# Side-chain recognition between a minibinder and RuvC

The target was the bacterial crossover junction endodeoxyribonuclease RuvC.

Target sequence: MDEVPTDLRVLGIDPGSAVTGYGIVVLRGQELTALEYGAWRLDVRLPLEERLRQLYEAIVALVAGYRPQEVAIEDFYVGHARAAVTIGQVRAMALLAAAQAGLPVSLYRPLEVKQAVVGYGLGDKAQVQEMVRALLRLETAPQPPDAADALAVAICHALKRMAQQALRRASGGRP

Starting minibinder: KKKFSRKEYKIAIILAIFSILFSILSDSGNFSPEDIELLRRAAEELIEAYREDGLDDDDEEFLRRYFERFLRRR

Predicted complex (target, then binder):
């Protein structure tokens, strides 16, 4: 794992069967901010290949426009078999777009994302959407909820990068 | 259930990172005294980093007491 750049832009993707969330978080110094977020709604009345093409092109455009340096994707969604297959296809579009841009990808399971964003040391458990709002210092929770979930994936990645850097420093450079 | 104010986000981030550090070290299947010391030093690095980013003295004292009590239970 390389050192954290001065300004680290992380693209988070929350793959979904009907709605895919995206969020870009900037880690600058010790501060997290939201650069852009939203969601893509797939028109389920279109053929699957057209839905996937539109999604892929949207991800490519987002990457070209905002130039994230690292991509974080939620890896697993437990649900009905059809939904799981579609989520896998959506995830493949995000993986392909990242690969074409030469960007490193990290995969995070849903529980892993929740644990990172909620934290163990806060006492009361908060909803993911409220924690995303607080950590990014937003006025209100991001909408739609899928965008908040994608921002959570990006925050999870940024926090893990910060934790790994702190651990490296604490070990005196020892791996 | 308590919501964070905008002024408390630094504490929230530090605690989240500490939780991740604990998870990383405990996932090795063996949480040794060496791992505890490493976690303690990493917590100090986090506090130092945020001190230059405006962490006030009261928040710093709170975090130091929290980390000391958490780690002493080992």
């Amino acid at each position: 794992m390389d050192e954290v750049p001065t300004d680290l832009r992380v693209l988070g993707i929350d793959p979904g069967s009907a709605v895919t969330g995206y969020g870009i978080v900037v880690l600058r110094g010790q501060e997290l901010t939201a650069l852009e977020y939203g969601a893509w709604r797939l028109d389920v009345r279109l053929p699957l290949e057209e839905r996937l093409r539109q999604l892929y092109e949207a991800i490519v455009a987002l990457v070209a426009g905002y130039r994230p340096q690292e991509v974080a994707i939620e890896d697993f969604y437990v649900g009905h078999a059809r939904a799981a297959v579609t989520i896998g296809q959506v995830r493949a579009m995000a993986l392909l777009a990242a690969a074409q841009a030469g960007l490193p990808v990290s995969l995070y399971r849903p529980l892993e994302v929740k644990q990172a964003v909620v934290g163990y040391g806060l006492g009361d458990k908060a909803q993911v959407q409220e924690m995303v709002r607080a950590l990014l210092r937003l006025e209100t929770a991001p909408q739609p909820p899928d965008a908040a979930d994608a921002l959570a994936v990006a925050i999870c990645h940024a926090l893990k990068r910060m934790a790994q850097q702190a651990l490296r420093r604490a070990s005196g450079g020892r791996p | 259930k308590k919501k964070f104010s905008r002024k408390e986000y630094k504490i929230a981030i530090i605690l989240a990172i500490f939780s991740i550090l604990f998870s990383i070290l405990s996932d090795s299947g063996n949480f040794s005294p060496e791992d505890i010391e490493l976690l303690r030093r990493a917590a100090e690095e986090l506090i130092e980093a945020y001190r230059e980013d405006g962490l006030d003295d009261d928040d710093e004292e709170f975090l130091r007491r929290y980390f000391e009590r958490f780690l002493r239970r080992r």

All structures and changes in binding described here were predicted by computation, and none was measured in the laboratory.

## The first helix and the N-terminal loop

The first variant combined K3R and L21M. The binder's Lys3, in the N-terminal loop, grazed the target's Glu130, while Leu21, in helix 1, packed against target Ala163 and Leu167. Predicted affinity went up, and the variant became the current lead. Arg3 brushed target Arg133, Met21 kept leucine's partners, and binder Ile24 gained contact with Leu167, although a few contacts faded elsewhere. Flexible methionine may have fitted this nonpolar patch better, but the paired mutations could not be credited separately.

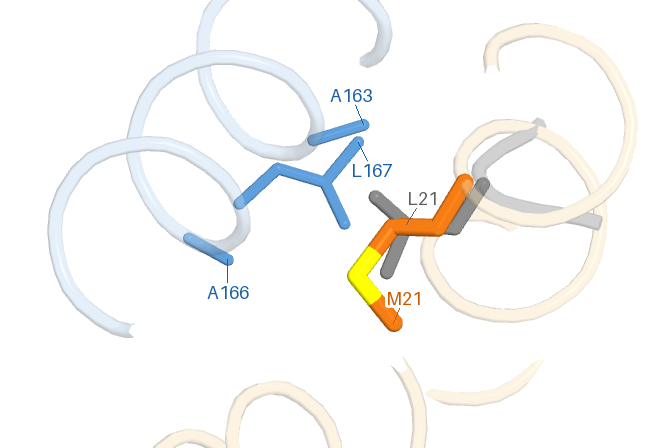
L21M beside target Ala163, Ala166 and Leu167, with the old side chain in gray, the new one in orange and target residues in blue. Only one of the repeated predictions is pictured each time, with dashes for its possible hydrogen bonds; only those that persist from model to model count as bonds in the text.

K1D reversed the charge of the binder's first side chain, which had no lasting contact with RuvC. Once it was introduced, the modelled binding was neither tighter nor weaker, and the lead kept Lys1. Aspartate also stayed clear of the target, which probably made the charge unimportant.

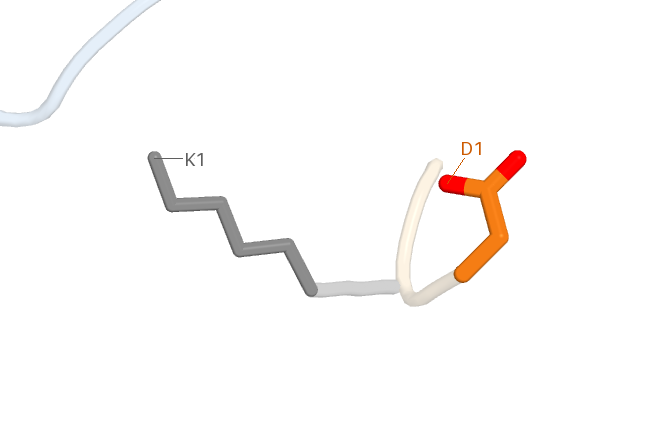
K1D, with the old binder laid onto the new pose and no target residue near enough to draw.

## The second helix and its neighbours

R3K and E45D came together. Binder Arg3 had brushed target Arg133, and Glu45, in helix 2, had skimmed target Arg169 and Ala170. When binding was examined, the prediction was parity with the current lead, and neither mutation was kept. Lys3 had no steady partner, and the shorter Asp45 only grazed Ala170. Such marginal contacts apparently contributed little.

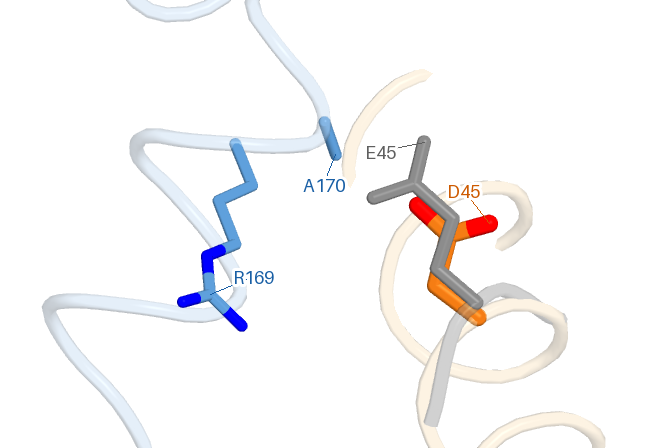
E45D beside target Arg169 and Ala170.

A42P placed proline in helix 2, where the binder's alanine rested against target Leu167. In the predictions it came out far behind the current lead and was dropped. No reliable bound arrangement emerged. Proline lacks the backbone NH needed for helical hydrogen bonding, so it may have distorted the helix where it met RuvC.

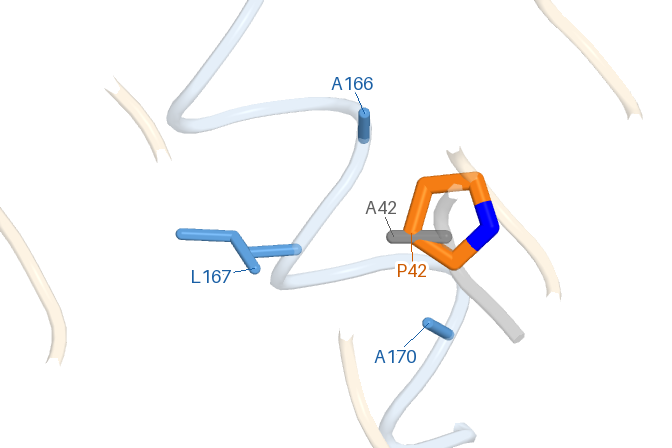
A42P with target Ala166, Leu167 and Ala170.

I13M was paired with A42H. Binder Ile13, in helix 1, lay in light contact with target Gln30, Leu135, Leu159 and Met162, while Ala42 sat against Leu167. Given these mutations, the variant was expected to fall far short of the current lead, and it was discarded. The model could not place the binder with confidence. A bulky, polar histidine might not have fitted alanine's space, but Met13 could also have been responsible.

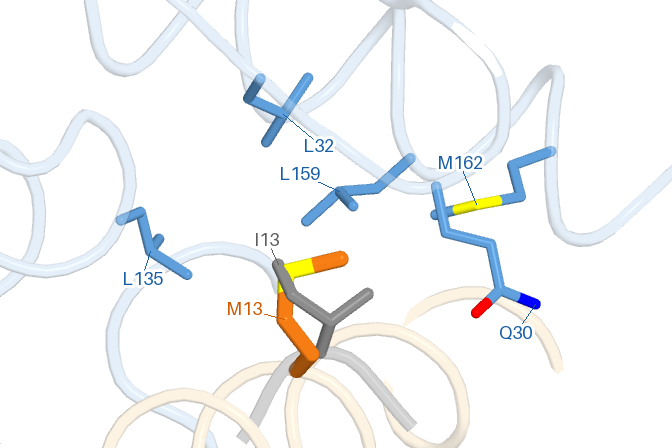
I13M among target Gln30, Leu32, Leu135, Leu159 and Met162.

## Around target Ala163 and the flanks of the interface

I17L changed the branching of a helix 1 residue that packed against target Met162 and Ala163. Predicted affinity rose, and Leu17 entered the current lead. It retained both partners and also reached target Leu159. Leucine is the same size as isoleucine but branches farther from the backbone, which plausibly suited both this hydrophobic surface and the binder's own helix.

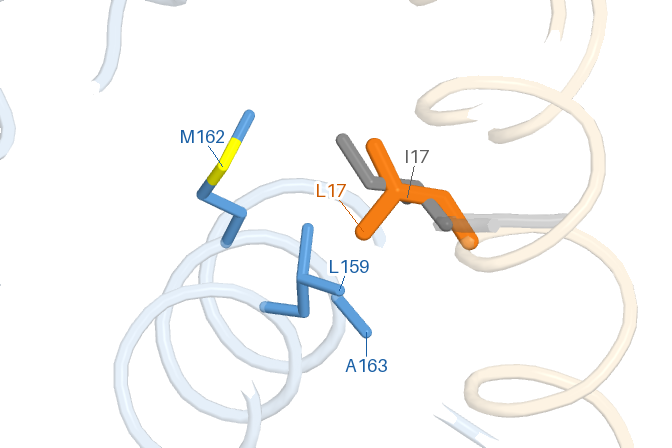
I17L against target Leu159, Met162 and Ala163.

D35L replaced a helix 2 aspartate that had no persistent contact with the target. With leucine in place, the binder was predicted to be much weaker, so Asp35 stayed. Leu35 found no partner either. Binder Leu38 gained contact with target Leu167, but Phe4 lost target Leu122, and Ile24 lost Ala163 and Gln164. The effect was presumably indirect: aspartate near the start of a helix can stabilize it, and may have helped to position the binding face.

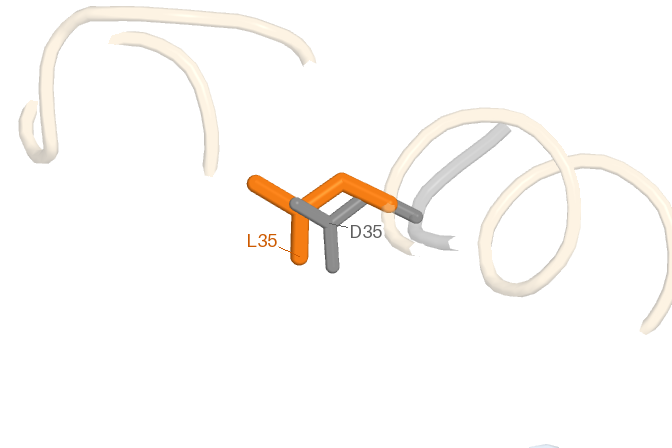
D35L, with no target residue close enough to be drawn.

S19D put a negative charge in helix 1, where the binder's serine lay against target Tyr120. The computed result for binding was a loss relative to the current lead, and serine was retained. Asp19 nevertheless kept the packing and added a hydrogen bond to Tyr120, so the contacts did not explain the loss. The cost of stripping water from a carboxylate, or aspartate's poor fit within helices, may have outweighed the new bond.

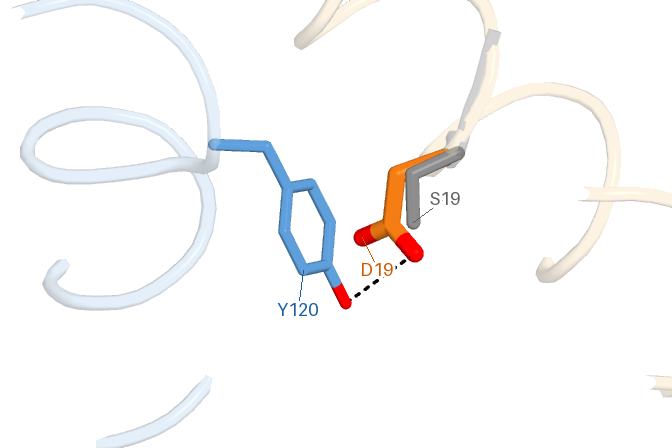
S19D next to target Tyr120.

R6Y and I24T both altered helix 1. Binder Arg6 sat near the like-charged target Arg137, and Ile24 packed against target Ala163, Gln164 and Leu167. The modelled variant ranked behind the current lead and was set aside. Tyr6 packed against Arg137 without the charge repulsion, but Thr24 held only Leu167, and binder Phe4 and Glu45 lost target Ala134 and Ala170, respectively. Reduced nonpolar coverage at position 24 was a plausible cause, though neither mutation was tried alone.

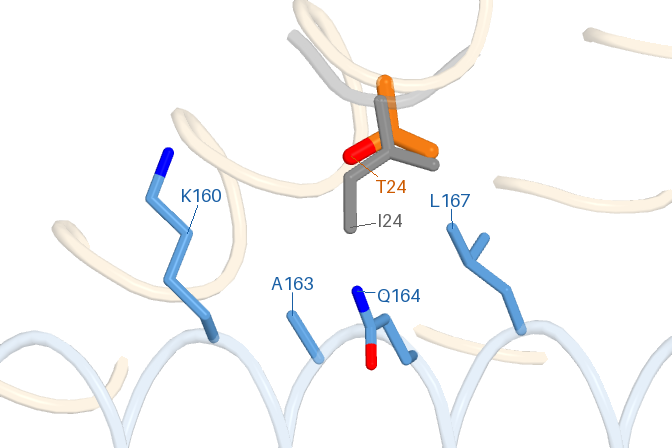
I24T with target Lys160, Ala163, Gln164 and Leu167.

## Around target Leu167

M21K introduced a charge where the binder's methionine covered target Ala163 and Leu167. The variant was expected to bind far less well than the current lead, and it was not pursued. Its position on RuvC became uncertain. Lysine resembles methionine in length and flexibility, so the likely difficulty was burying its charged tip against nonpolar side chains.

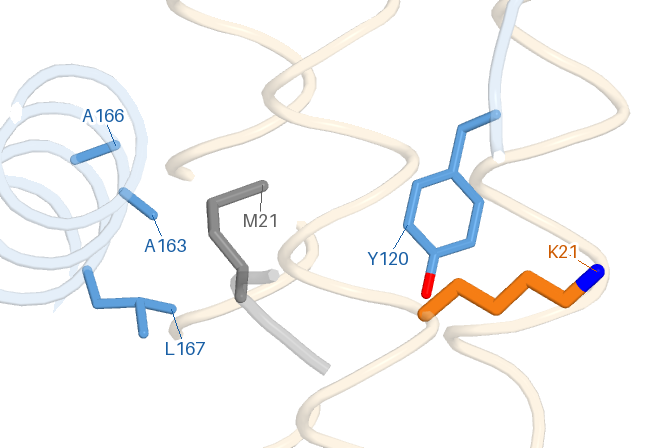
M21K, with the variant laid onto the earlier design's pose, near target Tyr120, Ala163, Ala166 and Leu167.

A42S added a hydroxyl to the binder alanine, which in the current lead packed against target Ala166 and Leu167. Predicted affinity went down, and Ala42 remained. Serine made only glancing contact with those residues and Ala170. Together with the proline result, this suggested a site suited to a small, nonpolar residue that favors a helix.

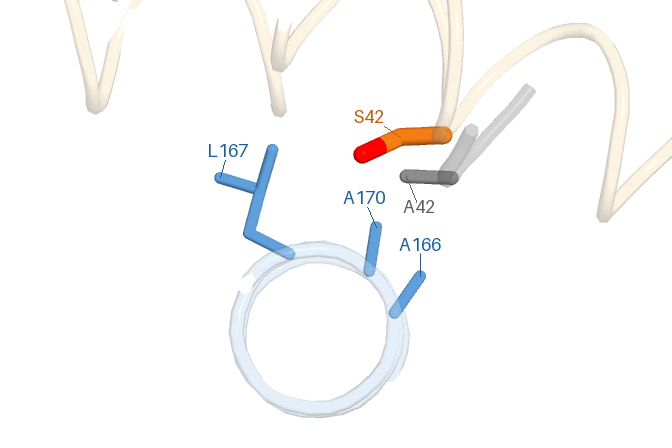
A42S facing target Ala166, Leu167 and Ala170.

## The Ala134 region and a position off the interface

Y9V shrank a helix 1 side chain that leaned on target Arg137. Once valine was introduced, the binder became tighter in the model, and this variant took over as the current lead. Val9 packed against target Ala134 and Leu135 instead. Binder Phe4 gained packing and a backbone hydrogen bond with target Glu130, and Leu38 gained contact with Leu167. Removing the large ring may have let this end of the binder settle onto a more hydrophobic surface.

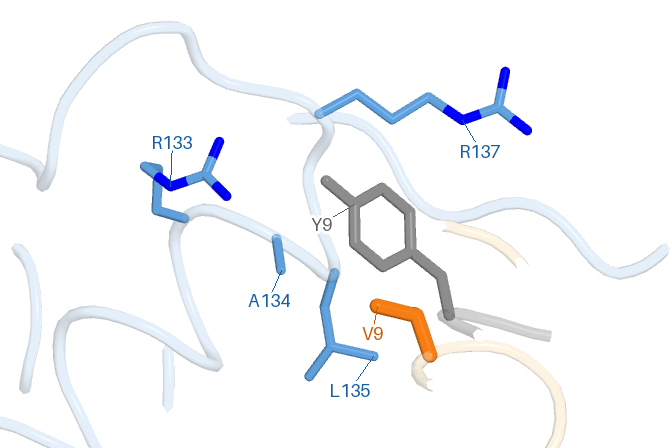
Y9V with target Arg133, Ala134, Leu135 and Arg137.

R51K exchanged basic residues at a helix 2 position that did not steadily touch RuvC. The binding prediction showed parity with the current lead, which kept arginine. Lys51 likewise made no lasting contact, and a neutral result was consistent with preserving charge away from the interface.

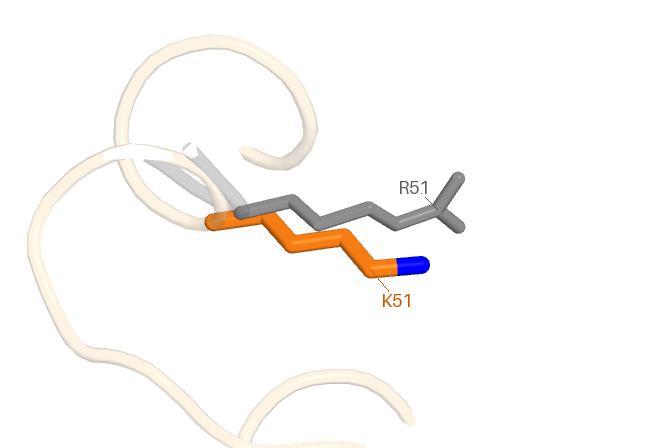
R51K, with no target residue within drawing distance.

## The helices facing target Leu159 to Ser171

I24F enlarged the helix 1 residue that spanned target Lys160, Ala163, Gln164 and Leu167. When modelled, it came out behind the current lead and was not adopted. Phe24 kept the same partners. Binder Ser19 gained a hydrogen bond to target Tyr120 and Ala42 gained contact with Ala166, while Glu45 lost Ala170. These changes gave no clear explanation, although the rigid ring may have shifted the fit unfavorably.

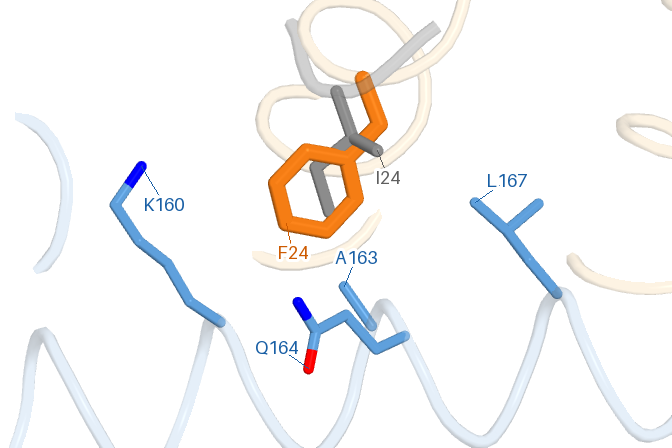
I24F against target Lys160, Ala163, Gln164 and Leu167.

L17F brought an aromatic ring to the binder position that contacted target Leu159, Met162 and Ala163. Given this mutation, the variant was expected to fall well short of the current lead, so leucine stayed. Phe17 touched the same residues and new contacts appeared toward the binder's N-terminus, but binder Tyr50 lost target Gln30. Since leucine also outperformed isoleucine, the site appeared to select for shape as well as hydrophobicity, with phenylalanine probably too bulky.

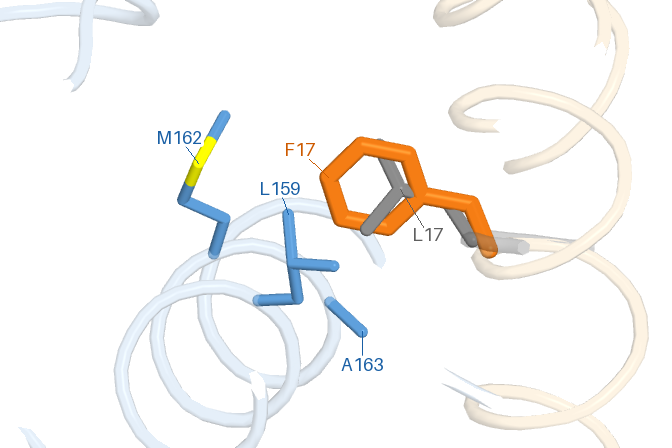
L17F against target Leu159, Met162 and Ala163.

R6Q was combined with L38I. Binder Arg6 hydrogen-bonded to the backbone of target Ala134 and lay against the like-charged Arg137, while Leu38, in helix 2, packed against target Leu167, Ala170 and Ser171. Predicted affinity was essentially flat, and neither mutation was carried forward. Gln6 preserved the hydrogen bond without the repulsion. Ile38 lost Leu167, as did binder Ala42, and Ile24 lost Lys160 and Ala163. Relief of repulsion may have offset poorer packing, or both effects may have been small.

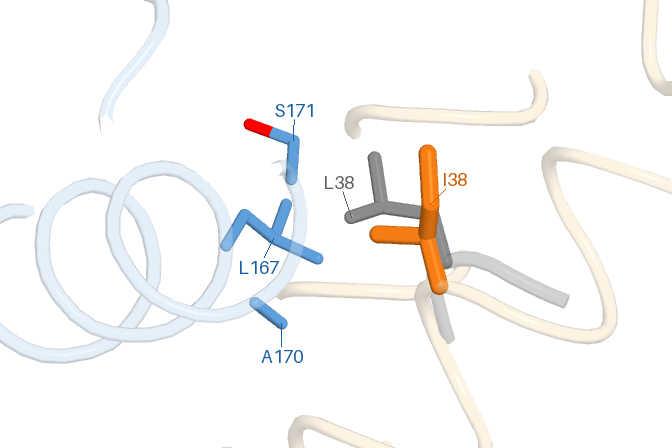
L38I near target Leu167, Ala170 and Ser171.

M21I put a branched side chain where the binder's methionine met target Ala163 and Leu167. With this mutation, the binder was predicted to be weaker, and Met21 was kept. Ile21 held both partners, but neighbouring Ile24 lost target Lys160, Ala163 and Gln164, while binder Glu8 and Ala12 picked up Leu122. Branching close to the backbone may have tilted helix 1, a possibility that could also explain why isoleucine was less favored at position 17.

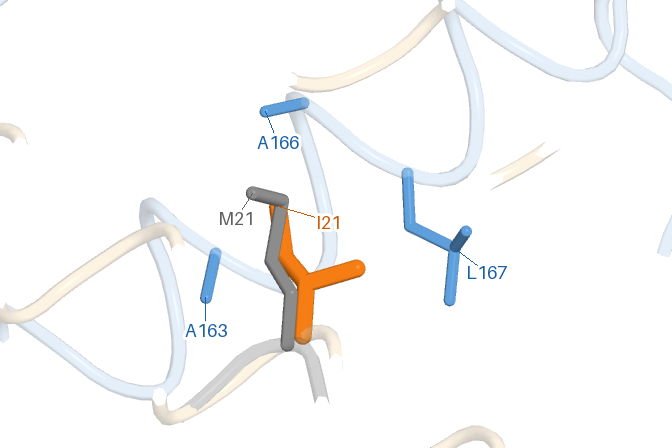
M21I beside target Ala163, Ala166 and Leu167.

E45D, now on its own, shortened the helix 2 glutamate that rested on target Ala170. Computed binding was on a par with the current lead, and glutamate was retained. Asp45 only skimmed Ala170, and binder Phe4 gained contact with target Ala126. As in the earlier pairing, close packing at position 45 seemed dispensable.

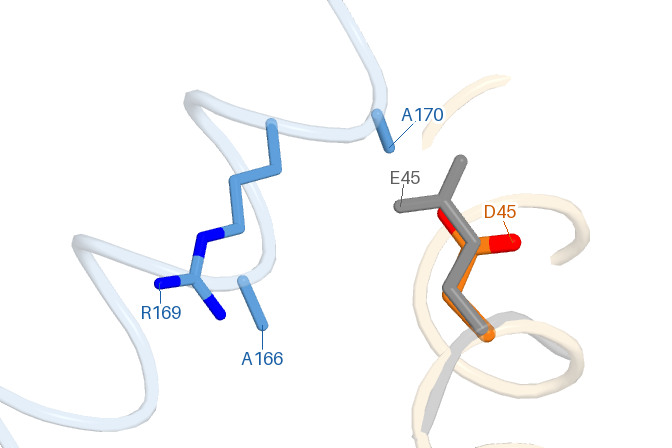
E45D with target Ala166, Arg169 and Ala170.

## The assembled interface

The best design was the Y9V variant, which also carried K3R, I17L and L21M. It ranked far above the starting design in predicted binding, and its interface was modelled with confidence.

Final minibinder: KKRFSRKEVKIAIILALFSIMFSILSDSGNFSPEDIELLRRAAEELIEAYREDGLDDDDEEFLRRYFERFLRRR

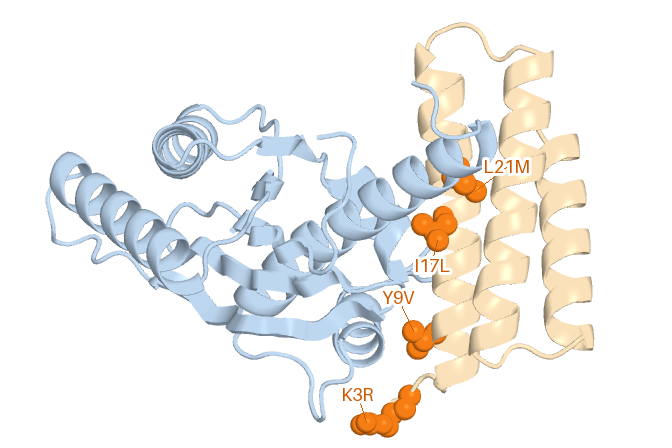
The whole final complex, with the target in pale blue, the binder in pale orange and side chains that differ from the start as orange spheres.

The predictions favored a largely aliphatic face against the RuvC helix running from Leu159 to Ser171. Binder Leu17, Ile20, Met21 and Ile24 surrounded target Ala163, while Leu25, Leu38 and Ala42 joined Met21 and Ile24 around target Leu167. Among the residues tried, the preferred ones were leucine at 17, flexible methionine at 21, mid-sized isoleucine at 24 and small alanine at 42.

A second patch favored compact valine at binder position 9, against target Ala134 and Leu135, with Phe4 and Ile13 packing alongside. Binder Arg6 and Arg41 added hydrogen bonds to the target backbone at Ala134 and Ala170, while positions 1, 3, 45 and 51 tolerated the charged replacements tried.

The predictions argued against aromatic bulk at binder positions 9, 17 and 24, lysine or isoleucine at 21, aspartate at 19, and proline or serine at 42. They also favored keeping Asp35, even though it made no steady contact with RuvC.